Substitutions in a minibinder against a Nonomuraea DUF1794 domain-containing protein

Target sequence: MKNSGLNWITSLGGPLVALPESLVGTWQGAVGPDEDDDPPEEETDYGKVCELSGLAAVFEHAGHAALALTDDPSPATFLPDRSLLVQRLALAGDQEILSGIGSIAGTARWEPIAGLTVTEPLVLFDSVYPGAEAPDRLRLDLPQGRYEVRAAHHEPDAASALWVTLVGLYPGSPHAG

Starting binder: GVIINDDYILVELEVYDEELGRDVWIRVIKDRSEIAANLYIYADADGTVEVPFRRLSKETKKAIRRVFRFLYRA

A model of the two together, with the target as the first chain:
């Protein structure tokens, strides 16, 4: 079946991270700053993001805010009309996602995560790789501004068979500090 | 255990999970031609009761994350 309308990316198995597009090349993944360096895992960019917990997290990289999808490993896509990242934890076709996700998003138990200031498009990729070498990536075309990040987990129920984790990026108030 | 050949890498772990209070059986299969590995987590040795990654202890998650670092380098 043709995968029309959604671009899904996956990781090798670790967290996906979204960084400002200009900073993707600064992400070292599971390696040290030098090619010959084999640092302890906890000192790598990958190891640091692996310490994060929850459905999602906002963290700092190179002085800028970044997002981690910490409830992985699962394929993820971005729905720009909803400012919504979707991880599918069970097989689901694009039309099943597109037709079902609105009801789930409208009734979900959203957890507040953190604020996120977006100054340029974010790029989502597998955190284990150096950013310049990531084999799979997804550009999140978000208008510049302040966002509130919220996340929710939906297990199959009588209303929907979808099993997804949702990470929503909701524009904040222009005058909120 | 680890099996490595031209077509795939298989890593199998048996780990006691403190949050679940039991052993879990972890199987990671990486087809060399694919980007993603497949992760299977079971609460039984016969592989009939699946466990979601998010319910695992932090230490079990770390063990799994180390497999992915290994696969990246392999």

All structures and outcomes here come from a structure prediction model, and real binding may differ.

The first mutant has threonine in place of the binder's Ala36 and aspartate in place of Arg65. It scores far below the starting design, which serves as the reference until something beats it. Arg65 lies against the target's Gly14, Pro15, Tyr46 and Cys50 and hydrogen bonds to the Gly13 backbone. A short, acidic aspartate probably cannot cover that surface, though the mutant is not placed reliably enough to check.

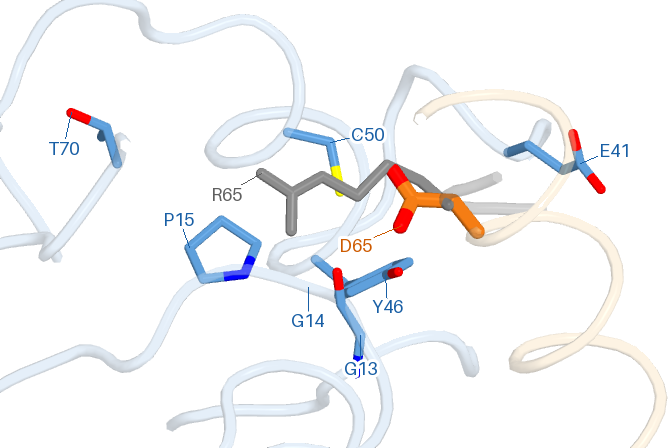
Aspartate (orange) in place of Arg65 (gray), with target residues in blue, including Gly13, Pro15 and Tyr46. Here and below, any dashes link polar atoms that lie close in one sampled model; some don't hold up in repeat predictions, and the text doesn't count them.

Next, lysine goes in place of Arg55, Arg65 and Arg73. Computed binding goes down, and the binder's position is uncertain. Arg55 has no lasting target contact, while Arg73 pairs with the target's Asp38. Every charge is retained, so arginine's flat, hydrogen bonding tip may matter somewhere in this set.

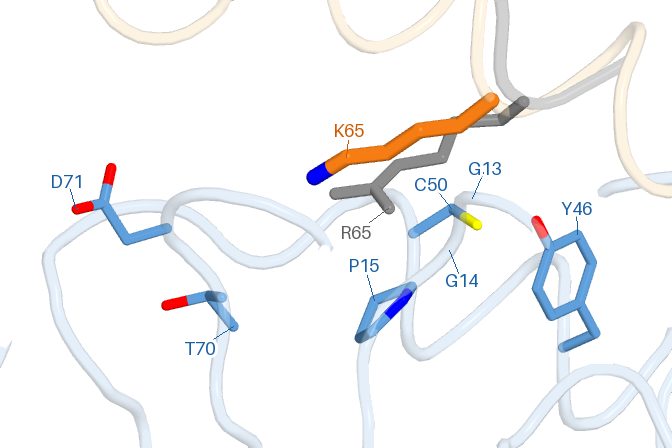
Lysine in place of Arg65, with target Gly13, Pro15, Tyr46 and Cys50.

Glutamine in place of Arg65, lysine in place of Arg66 and methionine in place of Phe68 are together predicted to be very harmful. In the reference, Arg66 forms a salt bridge with target Glu41, and Phe68 covers target Leu12 and Gly13. Flexible replacements may fit this face of the binder's helix poorly, but no dependable complex emerges.

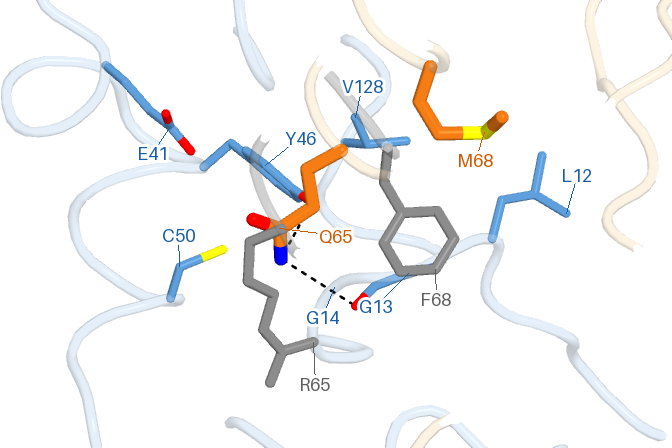
Glutamine in place of Arg65 and methionine in place of Phe68, near target Leu12, Gly13 and Tyr46.

Another mutant has glutamine in place of Ala36, methionine in place of Phe68, histidine in place of Arg69 and leucine in place of Arg73. It is less likely to bind, by the model, and its docking is unresolved. Both arginines pair with target Asp38, so losing their charge is one possible cause.

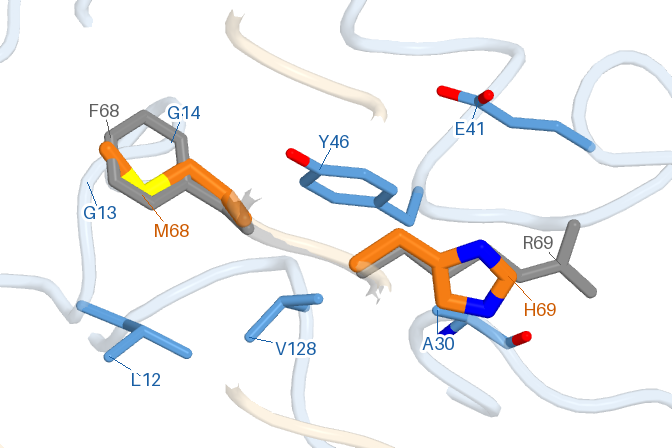
Histidine in place of Arg69 and methionine in place of Phe68, overlaid on the reference pose near target Leu12, Ala30 and Tyr46.

With histidine in place of Phe53 and glutamate in place of Arg69, computed binding goes down sharply. Phe53 rests on target Pro73, and histidine offers a smaller, more polar ring. Glutamate would face the target's acidic Asp38 and Glu41 if the binder stayed put, but the model cannot settle on a position.

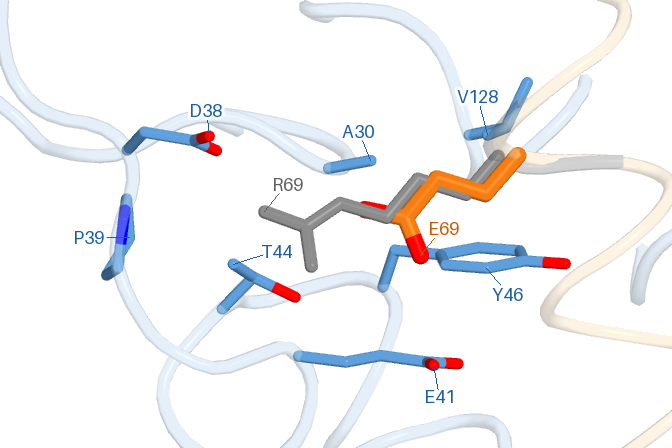
Glutamate in place of Arg69, overlaid on the reference pose near target Ala30, Asp38 and Glu41.

Glutamate in place of Ala37 plus glutamine in place of Arg69 scores below the reference, without a clear binding mode. Ala37 fits against target Leu12, backbone bonded to backbone, which may leave little room for a charged group. Glutamine also cannot reproduce the salt bridge that Arg69 makes.

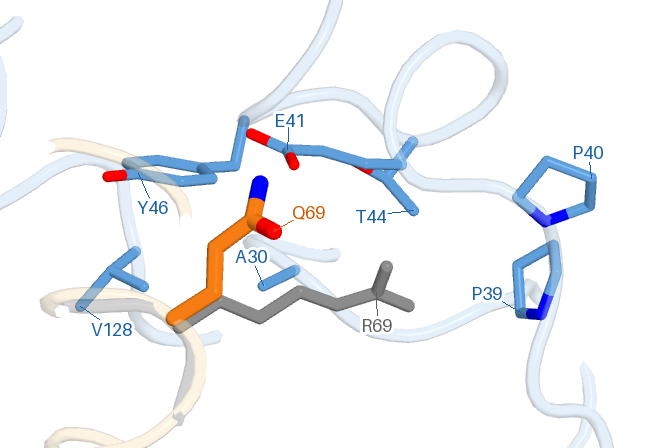
Glutamine in place of Arg69, overlaid on the reference pose near target Ala30, Pro39 and Glu41.

Now take valine in place of Arg65, tryptophan in place of Phe68, glutamate in place of Arg69 and tryptophan in place of Tyr72. The set is predicted to be roughly harmless, but it gains nothing and the reference stands. The binder docks differently: Val65 and Trp68 meet target Ala90 and Trp163, Glu69 bonds to the target's Leu91 backbone, and Trp72 touches target Ala161. This says little about what the original site tolerates.

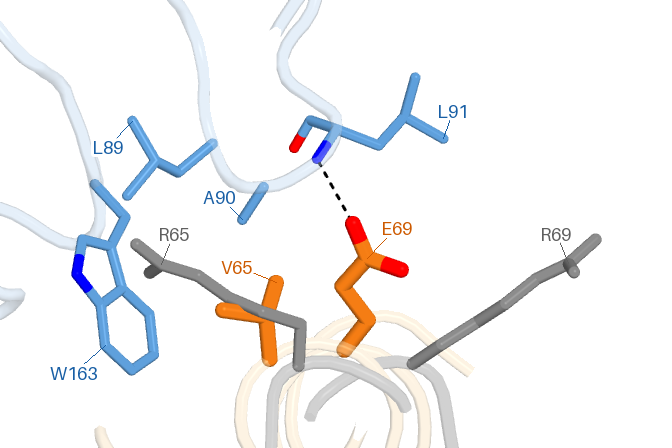
Valine in place of Arg65 and glutamate in place of Arg69, with the old binder overlaid on the new pose near target Ala90, Leu91 and Trp163.

The modelled interface deteriorates badly with valine in place of Ala36, proline in place of Ala37 and glutamate in place of Arg65. Proline lacks an amide hydrogen and restricts the loop, which could disturb the backbone bond to target Leu12. Glutamate adds acid to an already acidic neighbourhood. With no trustworthy structure, both explanations remain guesses.

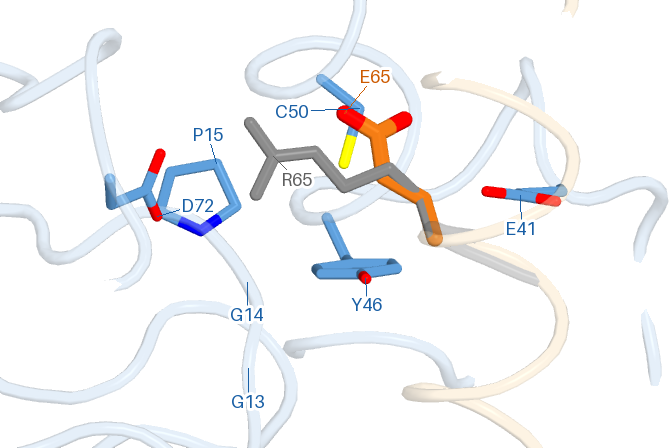
Glutamate in place of Arg65, overlaid on the reference pose near target Pro15, Glu41 and Tyr46.

The following mutant has lysine in place of Arg54 and Arg65, tyrosine in place of Phe68 and phenylalanine in place of Tyr72. It is much less likely to bind, by the model. Arg54 hydrogen bonds to target His153, and Tyr72 lies along target Val128, Tyr129 and Pro130. The substitutions are chemically mild, and the unsettled complex leaves the loss unexplained.

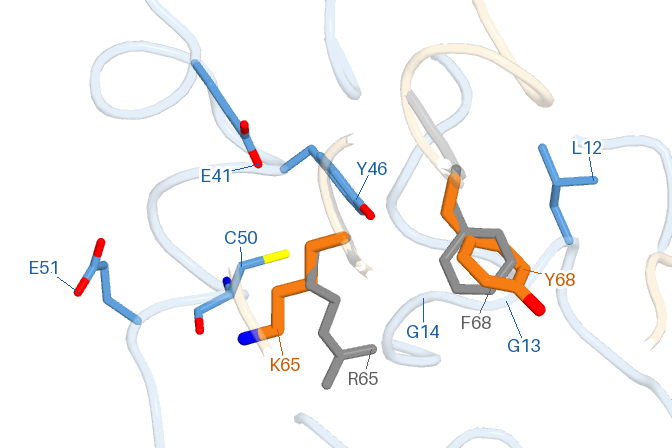
Lysine in place of Arg65 and tyrosine in place of Phe68, overlaid on the reference pose near target Leu12, Gly13 and Tyr46.

Asparagine in place of Lys30, valine in place of Arg65 and methionine in place of Arg66 score far below the reference. The placement is doubtful, but shorter side chains could give up Lys30's contact with target Leu12 and much of Arg65's surface. Methionine cannot form a salt bridge with target Glu41.

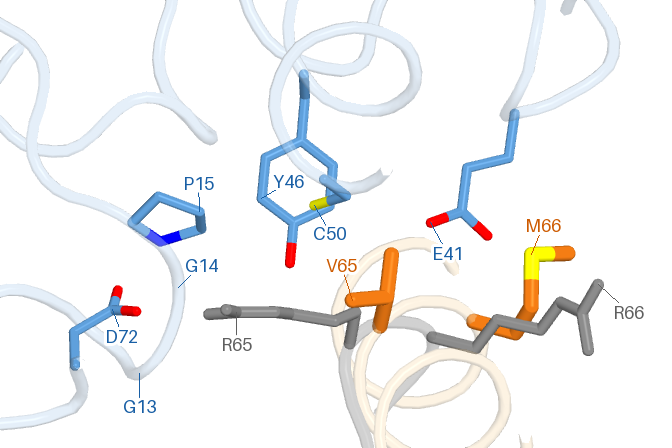
Valine in place of Arg65 and methionine in place of Arg66, overlaid on the reference pose near target Glu41, Tyr46 and Cys50.

With tyrosine in place of Arg65 and lysine in place of Arg73, computed binding goes up, and this mutant becomes the reference. Tyr65 loses arginine's hydrogen bond to target Gly13 but covers target Gly13, Gly14, Pro15, Tyr46 and Cys50, keeping the backbone bond to Tyr46. A flat ring plausibly suits the exposed backbone of glycines. Lys73 gives up the salt bridge to target Asp38 and only grazes Ala30 and Val31. Tyrosine seems the likelier contributor, though it is not tested alone.

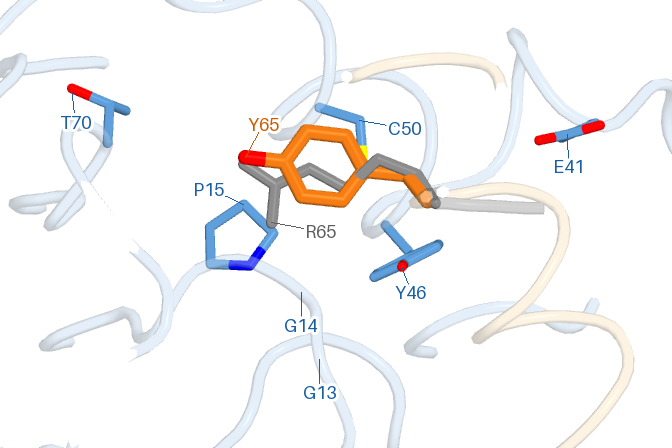
Tyrosine in place of Arg65, with target Gly13, Gly14, Pro15, Tyr46 and Cys50.

Onto that go glutamate in place of Asp6, glutamine in place of Lys58 and tyrosine in place of Arg69. The modelled interface improves, and all three are carried forward. Position 6 stays out of contact. Gln58 trades lysine's contacts with target Glu51 for hydrogen bonds to the backbone of target Cys50 and Leu52. Tyr69 lies against target Ala30, Glu41 and Tyr46 as arginine does in the previous reference, minus the hydrogen bond to Ala30. Positive charge therefore appears dispensable at both 58 and 69.

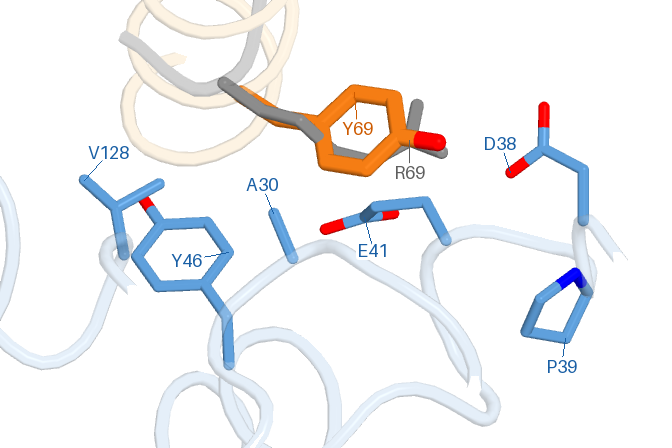
Tyrosine in place of Arg69, with target Ala30, Glu41 and Tyr46.

Then come arginine in place of Tyr40, glutamate in place of Ala45, lysine in place of Gly47 and tryptophan in place of Phe53. The combination is predicted to be helpful and becomes the reference. Only position 53 touches the target steadily, where the larger ring keeps target Asp72 and Pro73 and extends to Asp71. That added coverage may explain the gain, although the other substitutions could act through fold or charge.

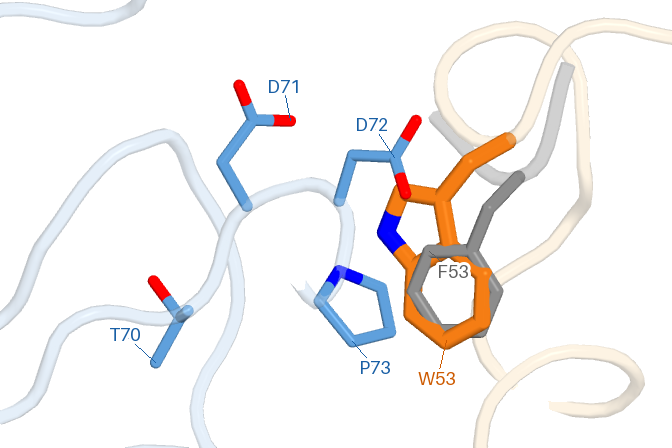
Tryptophan in place of Phe53, with target Asp71, Asp72 and Pro73.

Aspartate in place of Ala37 with isoleucine in place of Phe68 scores below this reference. Ile68 keeps target Leu12 and Gly13 and also reaches Tyr46 and Val128. Asp37, however, loses both the side chain contact and the backbone bond with target Leu12. That loop anchor may be worth more than the helix gains.

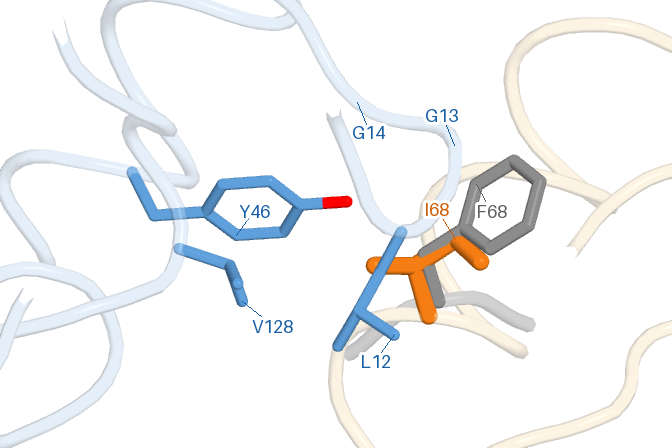
Isoleucine in place of Phe68, with target Leu12, Gly13, Tyr46 and Val128.

Phenylalanine in place of Leu39, leucine in place of Arg54 and tryptophan in place of Phe68 make the binder far less likely to bind, by the model. Phe39 gains contact with target Asp72 and Pro73, and Trp68 bonds to the target's Gly13 backbone. But Leu54 forfeits arginine's hydrogen bond to target His153 and salt bridge to Glu155, while the binder's Leu71 leaves target Leu12. These losses apparently outweigh the new packing.

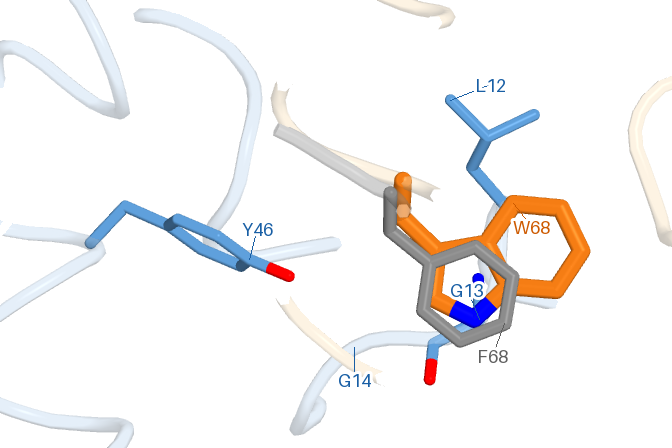
Tryptophan in place of Phe68, with target Leu12, Gly13 and Gly14.

With tryptophan in place of Lys62, Phe68 and Tyr69, computed binding goes down steeply. Trp62 finds new surface around target Glu41 and Cys50 but sacrifices the salt bridge to Glu51. Trp68 slides from target Leu12 toward Gly14, and Trp69 retains only target Ala30. The helix may be unable to seat so many bulky rings together.

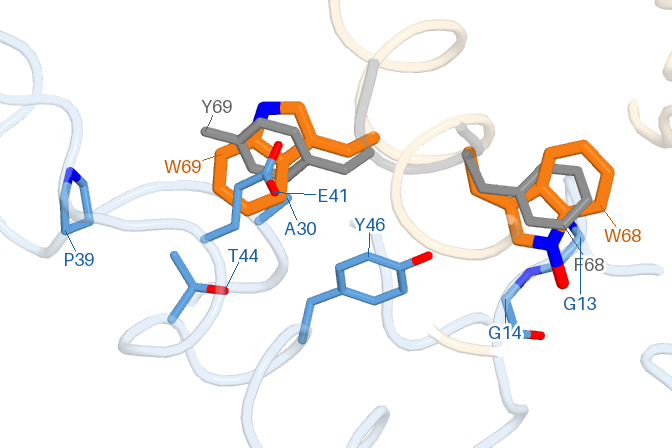
Tryptophan in place of Tyr69 and Phe68, near target Gly13, Gly14, Ala30 and Tyr46.

Valine in place of Ala36 and asparagine in place of Arg66 are predicted to be harmful. Val36 still touches target Thr10, but the neighbouring Ala37 loses its backbone bond to target Leu12, perhaps because the loop shifts. Asn66, short and neutral, hardly reaches target Glu41, and the salt bridge is gone.

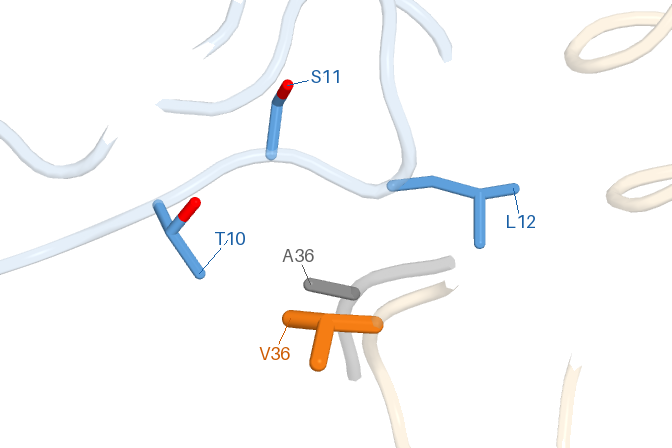
Valine in place of Ala36, with target Thr10, Ser11 and Leu12.

The modelled interface deteriorates with histidine in place of Trp53, valine in place of Tyr65 and isoleucine in place of Tyr69. His53 only brushes target Asp72, and Val65 touches target Tyr46 and Cys50 but leaves Gly14 and Pro15. Ile69 keeps tyrosine's partners, so the lost coverage at 53 and 65 seems the likelier cause.

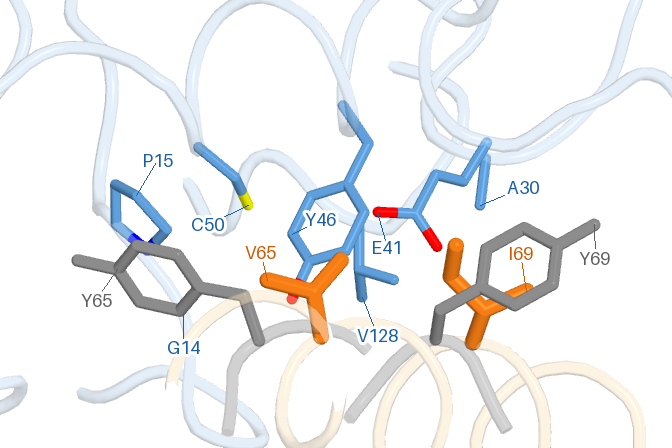
Valine in place of Tyr65 and isoleucine in place of Tyr69, near target Pro15, Ala30, Tyr46 and Cys50.

The best design is thus the mutant that introduces Trp53, carrying Glu6, Arg40, Glu45, Lys47, Gln58, Tyr65, Tyr69 and Lys73 as well. It scores far above the start, with a confidently predicted interface.

Final binder: GVIINEDYILVELEVYDEELGRDVWIRVIKDRSEIAANLRIYADEDKTVEVPWRRLSQETKKAIYRVFYFLYKA

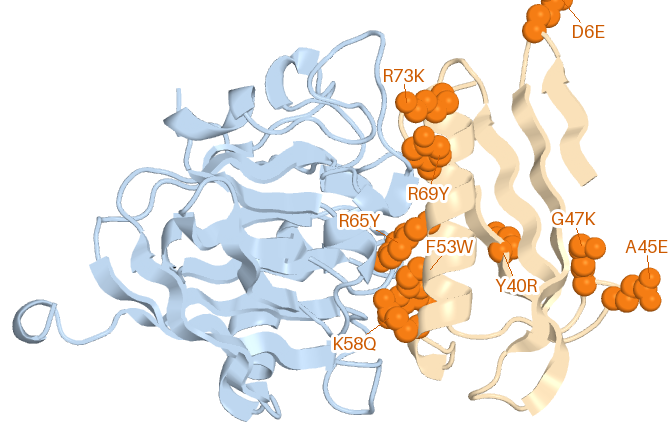
The final complex, with the target pale blue, the binder pale orange and side chains that differ from the start as orange spheres.

For this target, the predictions favor aromatic rings over its loops: binder Tyr65 on Gly14 and Pro15, Tyr69 on Ala30 and nearby Tyr46, Trp53 on Asp71 to Pro73, and Tyr72 on Val128 and Tyr129. They favor surrounding target Leu12 with the binder's Lys30, Phe68, Leu71 and a small Ala37 that keeps its backbone bond, with Ala36 beside it.

They also favor long, basic side chains facing the target's acids: binder Arg54 with Glu155, Lys62 with Glu51, Arg66 with Glu41, and Lys73, which reaches Asp38 in the final model. A neutral Gln58 suits the target's backbone at Cys50 and Leu52.

At this site, the predictions argue against acids at binder positions 37, 65 and 69, smaller side chains at 53 and 65, removing those salt bridges, and crowding the helix with tryptophans. Every mutant combines substitutions, so each preference for a single position is an inference.